Student: The target is a GNAT family acetyltransferase from Candidatus Rhodobacter lobularis: MRVTGAVGRPTGLCVVKGAELEQLYVDARARRQGVARELCKDAEARIREAGHALAFLACAIGNSRARAFYEAQGWALAGNKEVLLETAEVPFPLTVWRFEKPL

The starting nanobody is: QVQLVESGGGLVQAGDSLRLSCAASGRTSSIDVVAWFRQAPGKEREFVAAIMWLDGVAYYADSVRGRFTISKDNAKNTVNLRMNSLKSEDTAIYYCAAVDDFGGIYIFLEEYYDYWGQGTQVTVSS

This is the structural model for those sequences.
């Protein structure tokens, strides 16, 4: 996991699990352009260093800004996938876009 | 930089319909997702529905699917929640929430959202 910002008040969060960029979050109050790009680049490097040739991620369908961002970073839409998101109480099913990037 | 104001709450009878509105102002062009959450007395705040600001794709909690409809009015920068077939269990304070930039896929978690309205009370009597 990678974070940016002050201790206790991070401006960005990036979680990698295996070959997956599992979570990328940038605090809307952060004014640093490129925080998301730097976190994404770091995640790709960590996935490559772990020995994976293909990175993947999930993005909510209809989130066109996220889609445009990932495409600009060289990720390609590979299709739709239904995932089951973990919660504290009840799993939440969500149909998402799957993106992939050869590393 | 985004302000949200909810309206449309009130007291209604079970089976009635009600329409909530969430007016967004400020830097609204950067919004990615708008959602409604609700908090019933003595319970934690829970996800109701979300809409992707640009493309209008909507998501619903199972408890409201088929009864509630979330929509966006682009001309007014307003997100609406039309609630049909209301039940006493729908009684809650309803909150509008928004996030801009790179939202993840955890749209049902309140921690995902950076901007919040003050809430509007919906009371459904039997």
């Amino acid at each position: 996991m990678r974070v940016t910002g002050a201790v206790g008040r991070p401006t960005g969060l990036c979680v990698v699990k295996g070959a997956e960029l599992e979570q990328l979050y940038v605090d809307a109050r952060a004014r640093r352009q490129g925080v998301a790009r730097e976190l994404c680049k770091d995640a790709e490097a960590r996935i490559r260093e772990a020995g994976h040739a293909l990175a993947f991620l999930a993005c909510a369908i209809g989130n066109s800004r996220a889609r445009a961002f990932y495409e600009a970073q060289g990720w390609a839409l590979a299709g739709n996938k239904e995932v089951l998101l973990e919660t504290a109480e009840v799993p939440f099913p969500l149909t998402v876009w799957r993106f992939e990037k050869p590393l | 930089q985004v302000q949200l104001v909810e309206s449309g709450g009130g007291l209604v009878q079970a089976g009635d319909s009600l329409r909530l509105s969430c007016a967004a102002s400020g830097r609204t062009s950067s919004i990615d997702v708008v959602a409604w959450f609700r908090q019933a007395p003595g319970k934690e705040r829970e996800f109701v529905a979300a809409i992707m600001w640009l493309d209008g794709v909507a998501y619903y909690a199972d408890s409201v699917r088929g009864r509630f409809t979330i929509s966006k009015d682009n001309a007014k920068n307003t997100v609406n929640l039309r609630m049909n077939s209301l039940k006493s269990e729908d009684t809650a304070i309803y909150y509008c929430a928004a996030v801009d930039d790179f939202g993840g896929i955890y749209i049902f978690l309140e921690e995902y959202y950076d901007y919040w309205g003050q809430g509007t009370q919906v009371t459904v009597s039997s």

Tutor: The structures and binding effects we discuss are all computed, not measured.

Student: Binder S29 in CDR1 hydrogen-bonds through its backbone to target R65. Binder Y59 in CDR2 bonds to target I61's backbone and rests against L94. Is predicted binding diminished in the S29T, Y59F variant?

Tutor: Yes, diminished, and no reliable pose emerges. Phenylalanine lacks tyrosine's hydroxyl, but neither mutation can be blamed alone.

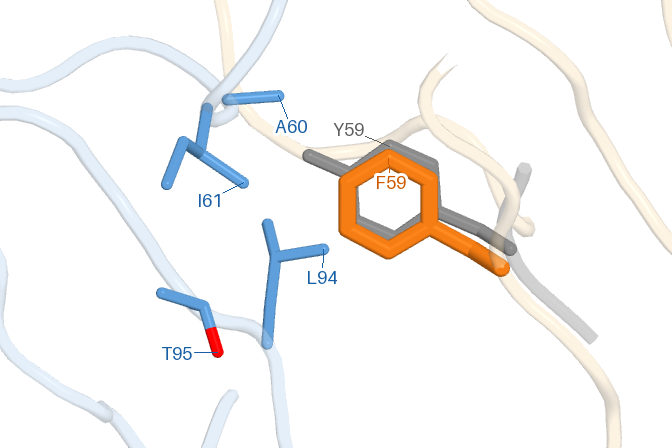
Y59F is shown near target I61 and L94, with the old side chain gray, the new one orange and target residues blue. Here and below, any dashes link polar atoms that lie close in one sampled model; some don't hold up in repeat predictions, and the text doesn't count them.

Student: Binder F102 in CDR3 lies against target V26, A36 and F69. What is your estimate for F102W?

Tutor: It weakens binding, by this estimate. The pose becomes uncertain; tryptophan may be too bulky to fit here.

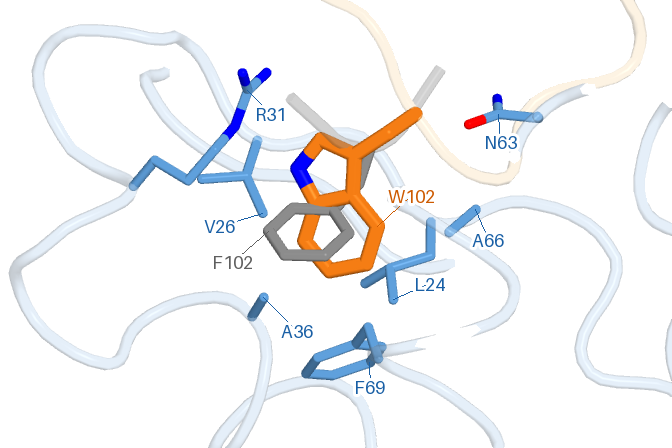
F102W is shown among target V26, A36 and F69.

Student: Binder Y106 in CDR3 contacts target L85. Does Y106V outperform the running best?

Tutor: No, it is predicted to underperform, with no dependable pose. Short, branched valine may not reach the leucine.

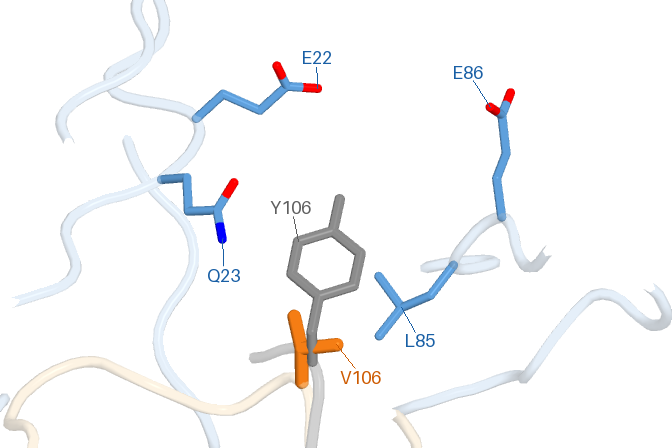
Y106V is laid onto the earlier design's pose near target Q23 and L85.

Student: Binder I107 in CDR3 only grazes target L94. Does I107F diminish binding?

Tutor: No, predicted binding is enhanced, making this the running best. The ring settles against target L94, probably filling a hydrophobic gap. Binder D32 also gains a hydrogen bond to target N63, and binder F102 a contact with target A66.

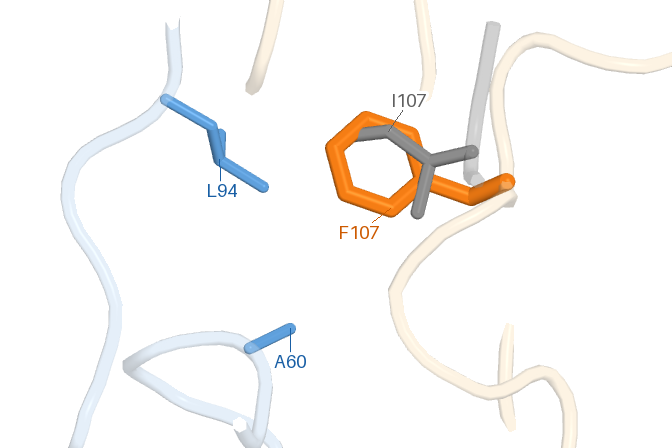
I107F is shown beside target A60 and L94.

Student: Binder D32 in CDR1 now bonds to target N63, and binder Y112 in CDR3 touches target Y25. How do you expect D32E with Y112W to affect binding?

Tutor: I expect little change, so neither is kept. E32 forms salt bridges with target R31 and R65, and W112 touches target Q23 and Y25. Binder I31 loses its backbone bond to target R65, perhaps offsetting those gains.

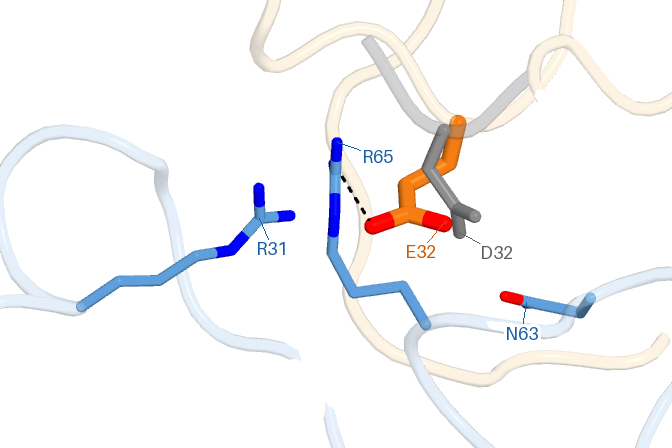
D32E is shown with target R31, N63 and R65.

Student: Binder Y59 still meets target I61 and L94. Does Y59N beat the running best?

Tutor: No, the prediction is on par, and tyrosine stays. Asparagine loses the hydrogen bond and only brushes target L94, while binder M52 gains target A60. That bond appears dispensable.

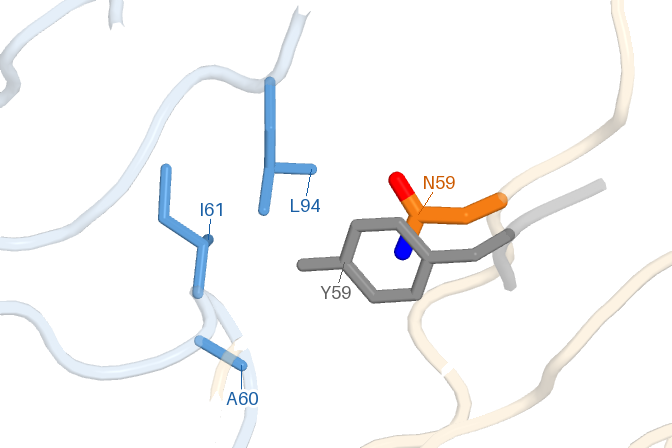
Y59N is shown near target A60, I61 and L94.

Student: Binder Y106 now lies against target Q23 and L85. Is binding diminished with Y106L?

Tutor: Yes, in the prediction. Leucine merely skims target Q23. Binder I105 gains target V96, while binder F102 loses target A66. Hydrophobicity alone seems unable to replace the ring.

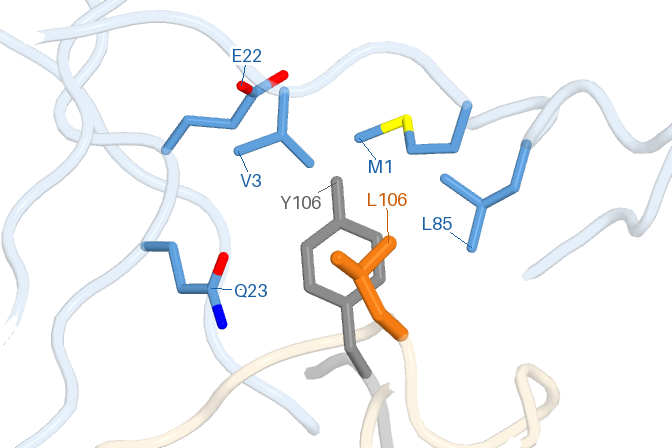
Y106L is shown near target E22, Q23 and L85.

Student: Binder F107 rests on target L94. What is your estimate for F107L?

Tutor: Much weaker binding, by this estimate, with no trustworthy pose. Like the original isoleucine, leucine probably lacks the ring's reach and flat surface.

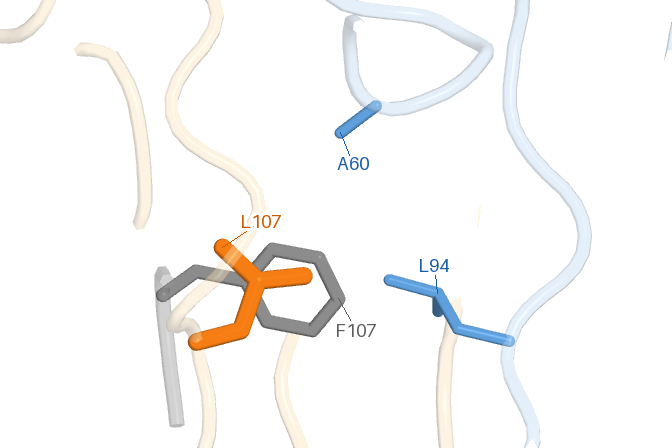
F107L is shown beside target A60 and L94.

Student: Binder D55 in CDR2 touches target G62 and hydrogen-bonds to target S64's backbone and side chain. Does D55Y outperform the running best?

Tutor: No, it is predicted to underperform, and its placement is unresolved. A compact carboxylate probably suits this turn into a helix better than a bulky ring.

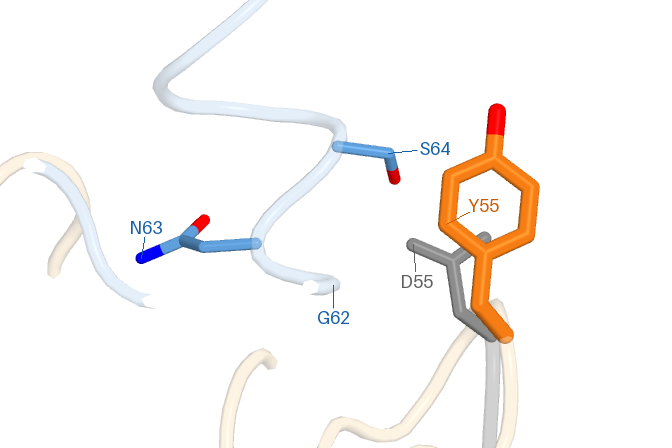
D55Y is shown beside target G62, N63 and S64.

Student: Does Y106G, removing the binder ring that meets target Q23 and L85, diminish binding?

Tutor: Yes, computed binding falls. Glycine holds no lasting target contact, though binder M52 gains target A60. With valine and leucine, this suggests that tyrosine's broad side chain matters.

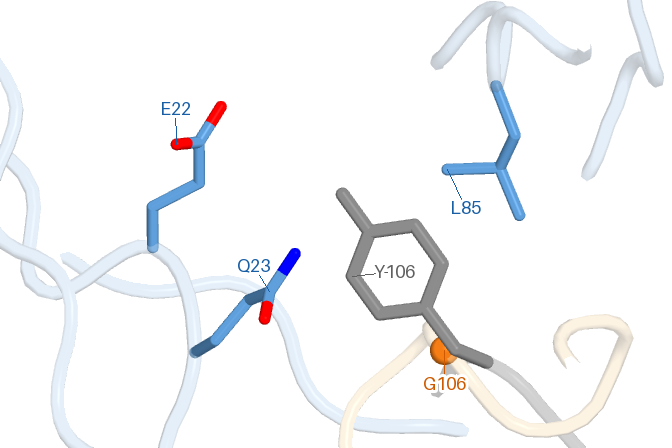
Y106G is shown near target E22, Q23 and L85.

Student: In CDR3, binder D101 grazes target R65, and binder F108 contacts target L85, T87 and F92. Does D101M with F108I strengthen, weaken or preserve binding?

Tutor: Strengthens, by this estimate, and both enter the running best. M101 reaches target Y25, while I108 retains target L85 and F92. The new nonpolar contact may help, but the mutations' effects cannot be separated.

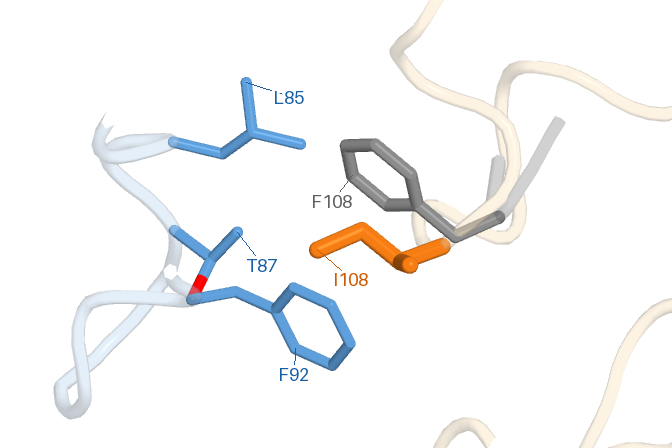
F108I is shown with target L85, T87 and F92.

Student: Binder S30 in CDR1 bonds through its backbone to target R65. Does S30W beat the running best?

Tutor: No, modelled performance is on par, so serine stays. Tryptophan instead lies against target A28, R29 and R32, and binder F102 gains a backbone bond with target V26. Gains and losses may cancel.

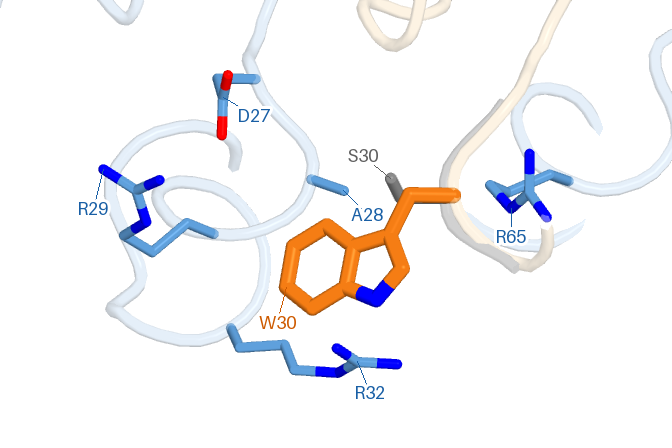
S30W is shown near target A28, R29, R32 and R65.

Student: Binder M101 touches target Y25. Is binding diminished with M101Q?

Tutor: No, it is predicted to be about the same, and methionine stays. Glutamine also contacts target Y25, so a long, uncharged side chain may suffice.

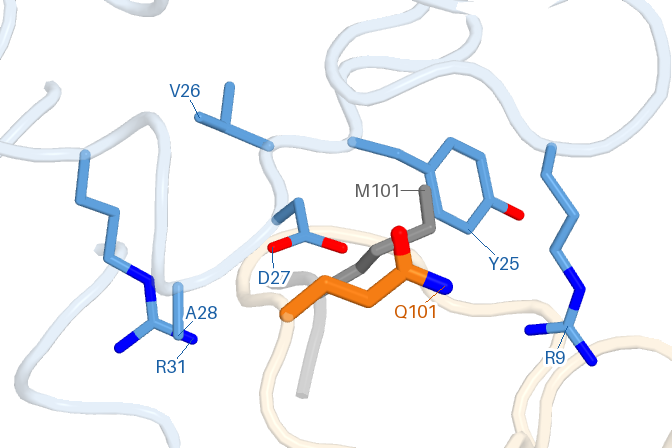
M101Q is shown near target Y25, V26 and R31.

Student: Binder F107 now contacts target A60 and L94. What do you expect from F107W?

Tutor: Weaker predicted binding. Tryptophan keeps both partners, and binder F102 gains target L24, so the contacts don't explain the drop. The larger ring may strain the fit.

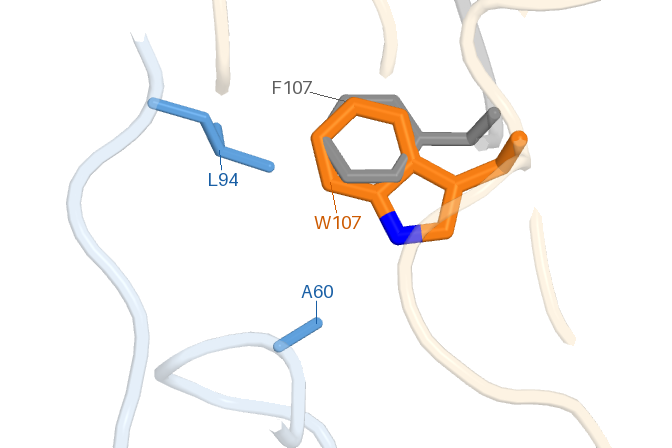
F107W is shown beside target A60 and L94.

Student: Binder I108 sits against target L85 and F92. Does I108T outperform the running best?

Tutor: No, it underperforms in the prediction. Threonine keeps target F92 but loses L85, although binder F102 gains target L24. A smaller, polar residue probably covers this hydrophobic patch poorly.

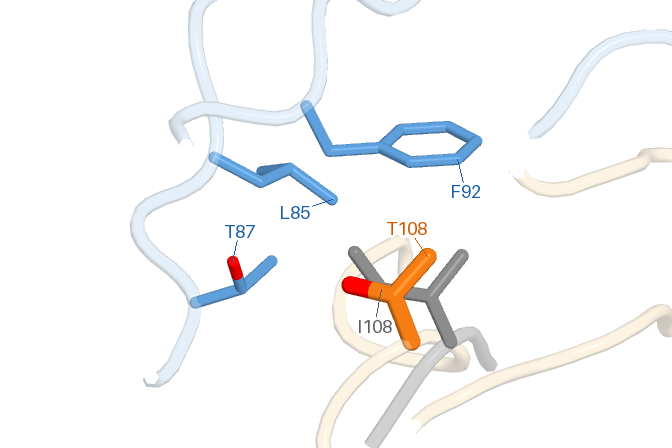
I108T is shown with target L85, T87 and F92.

Student: Binder G103 in CDR3 lightly brushes target A58, C59, N63, A66 and Y70. Does G103F diminish binding?

Tutor: No, predicted binding is greatly enhanced, and this becomes the running best. F103 nestles among target L24, A36, F69 and Y70, probably filling a pocket that glycine leaves open. Binder F102 loses target V26, and binder M101 trades target Y25 for R31. Binder D32 exchanges its bond to target N63 for contact with R65, while binder M52 gains target N63.

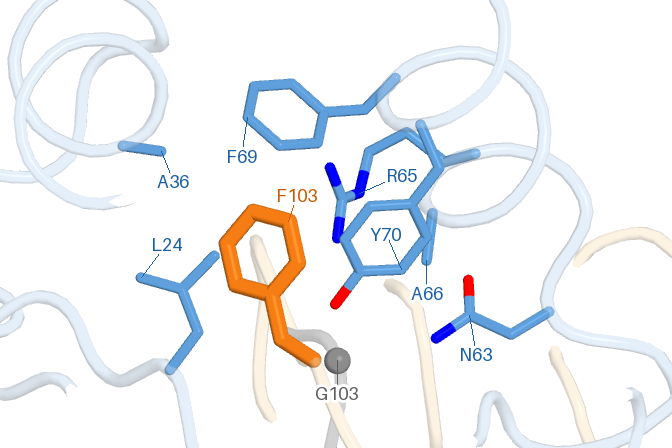
G103F is shown among target L24, A36, F69 and Y70.

Student: Binder D100 in CDR3 makes a backbone hydrogen bond and a salt bridge with target R31. What is your estimate for D100E?

Tutor: It preserves binding, by this estimate, and aspartate stays. Glutamate keeps only the backbone bond. Binder D32 gains target N63, and binder M101 loses target Q33. The salt bridge seems nonessential.

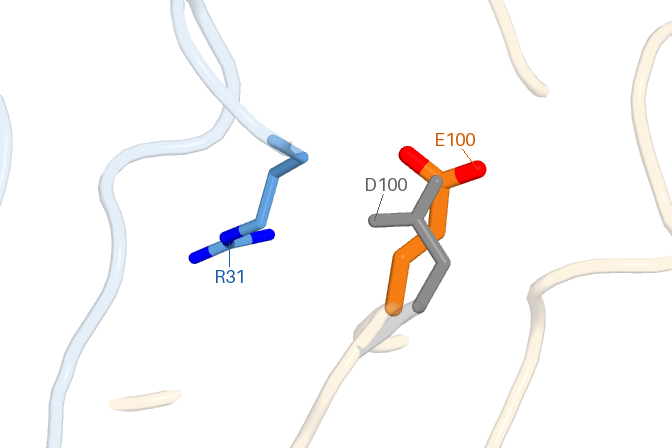
D100E is shown beside target R31.

Student: Which design is best overall?

Tutor: The one carrying D101M, G103F, I107F and F108I, whose interface is confidently modelled and whose predicted binding far exceeds the start's: QVQLVESGGGLVQAGDSLRLSCAASGRTSSIDVVAWFRQAPGKEREFVAAIMWLDGVAYYADSVRGRFTISKDNAKNTVNLRMNSLKSEDTAIYYCAAVDMFFGIYFILEEYYDYWGQGTQVTVSS

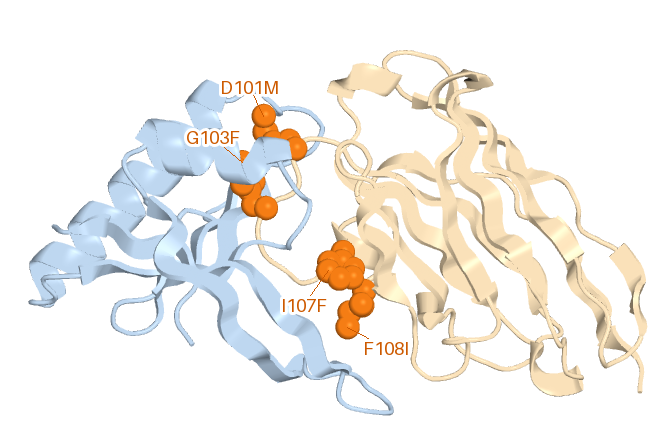
The final complex shows the target in pale blue, the binder in pale orange and the mutated side chains as orange spheres.

Student: What does this target want from a binder?

Tutor: The predictions favor a hydrophobic CDR3 with closely fitting side chains. Foremost is binder F103, in the pocket of target L24, A36, F69 and Y70. They also favor binder F107 against target A60 and L94, binder Y106 against target L85, and a hydrophobic residue such as binder I108 against target L85 and F92. In CDR2, small, polar D55 suits target S64.

Binder position 101 accepts methionine or glutamine, 100 either acidic residue, and 59 tyrosine or asparagine. The predictions disfavor tryptophan at 102 or 107, aliphatic residues at 106 or 107, glycine at 106, threonine at 108 and tyrosine at 55. Extra contacts alone do not ensure better predicted binding.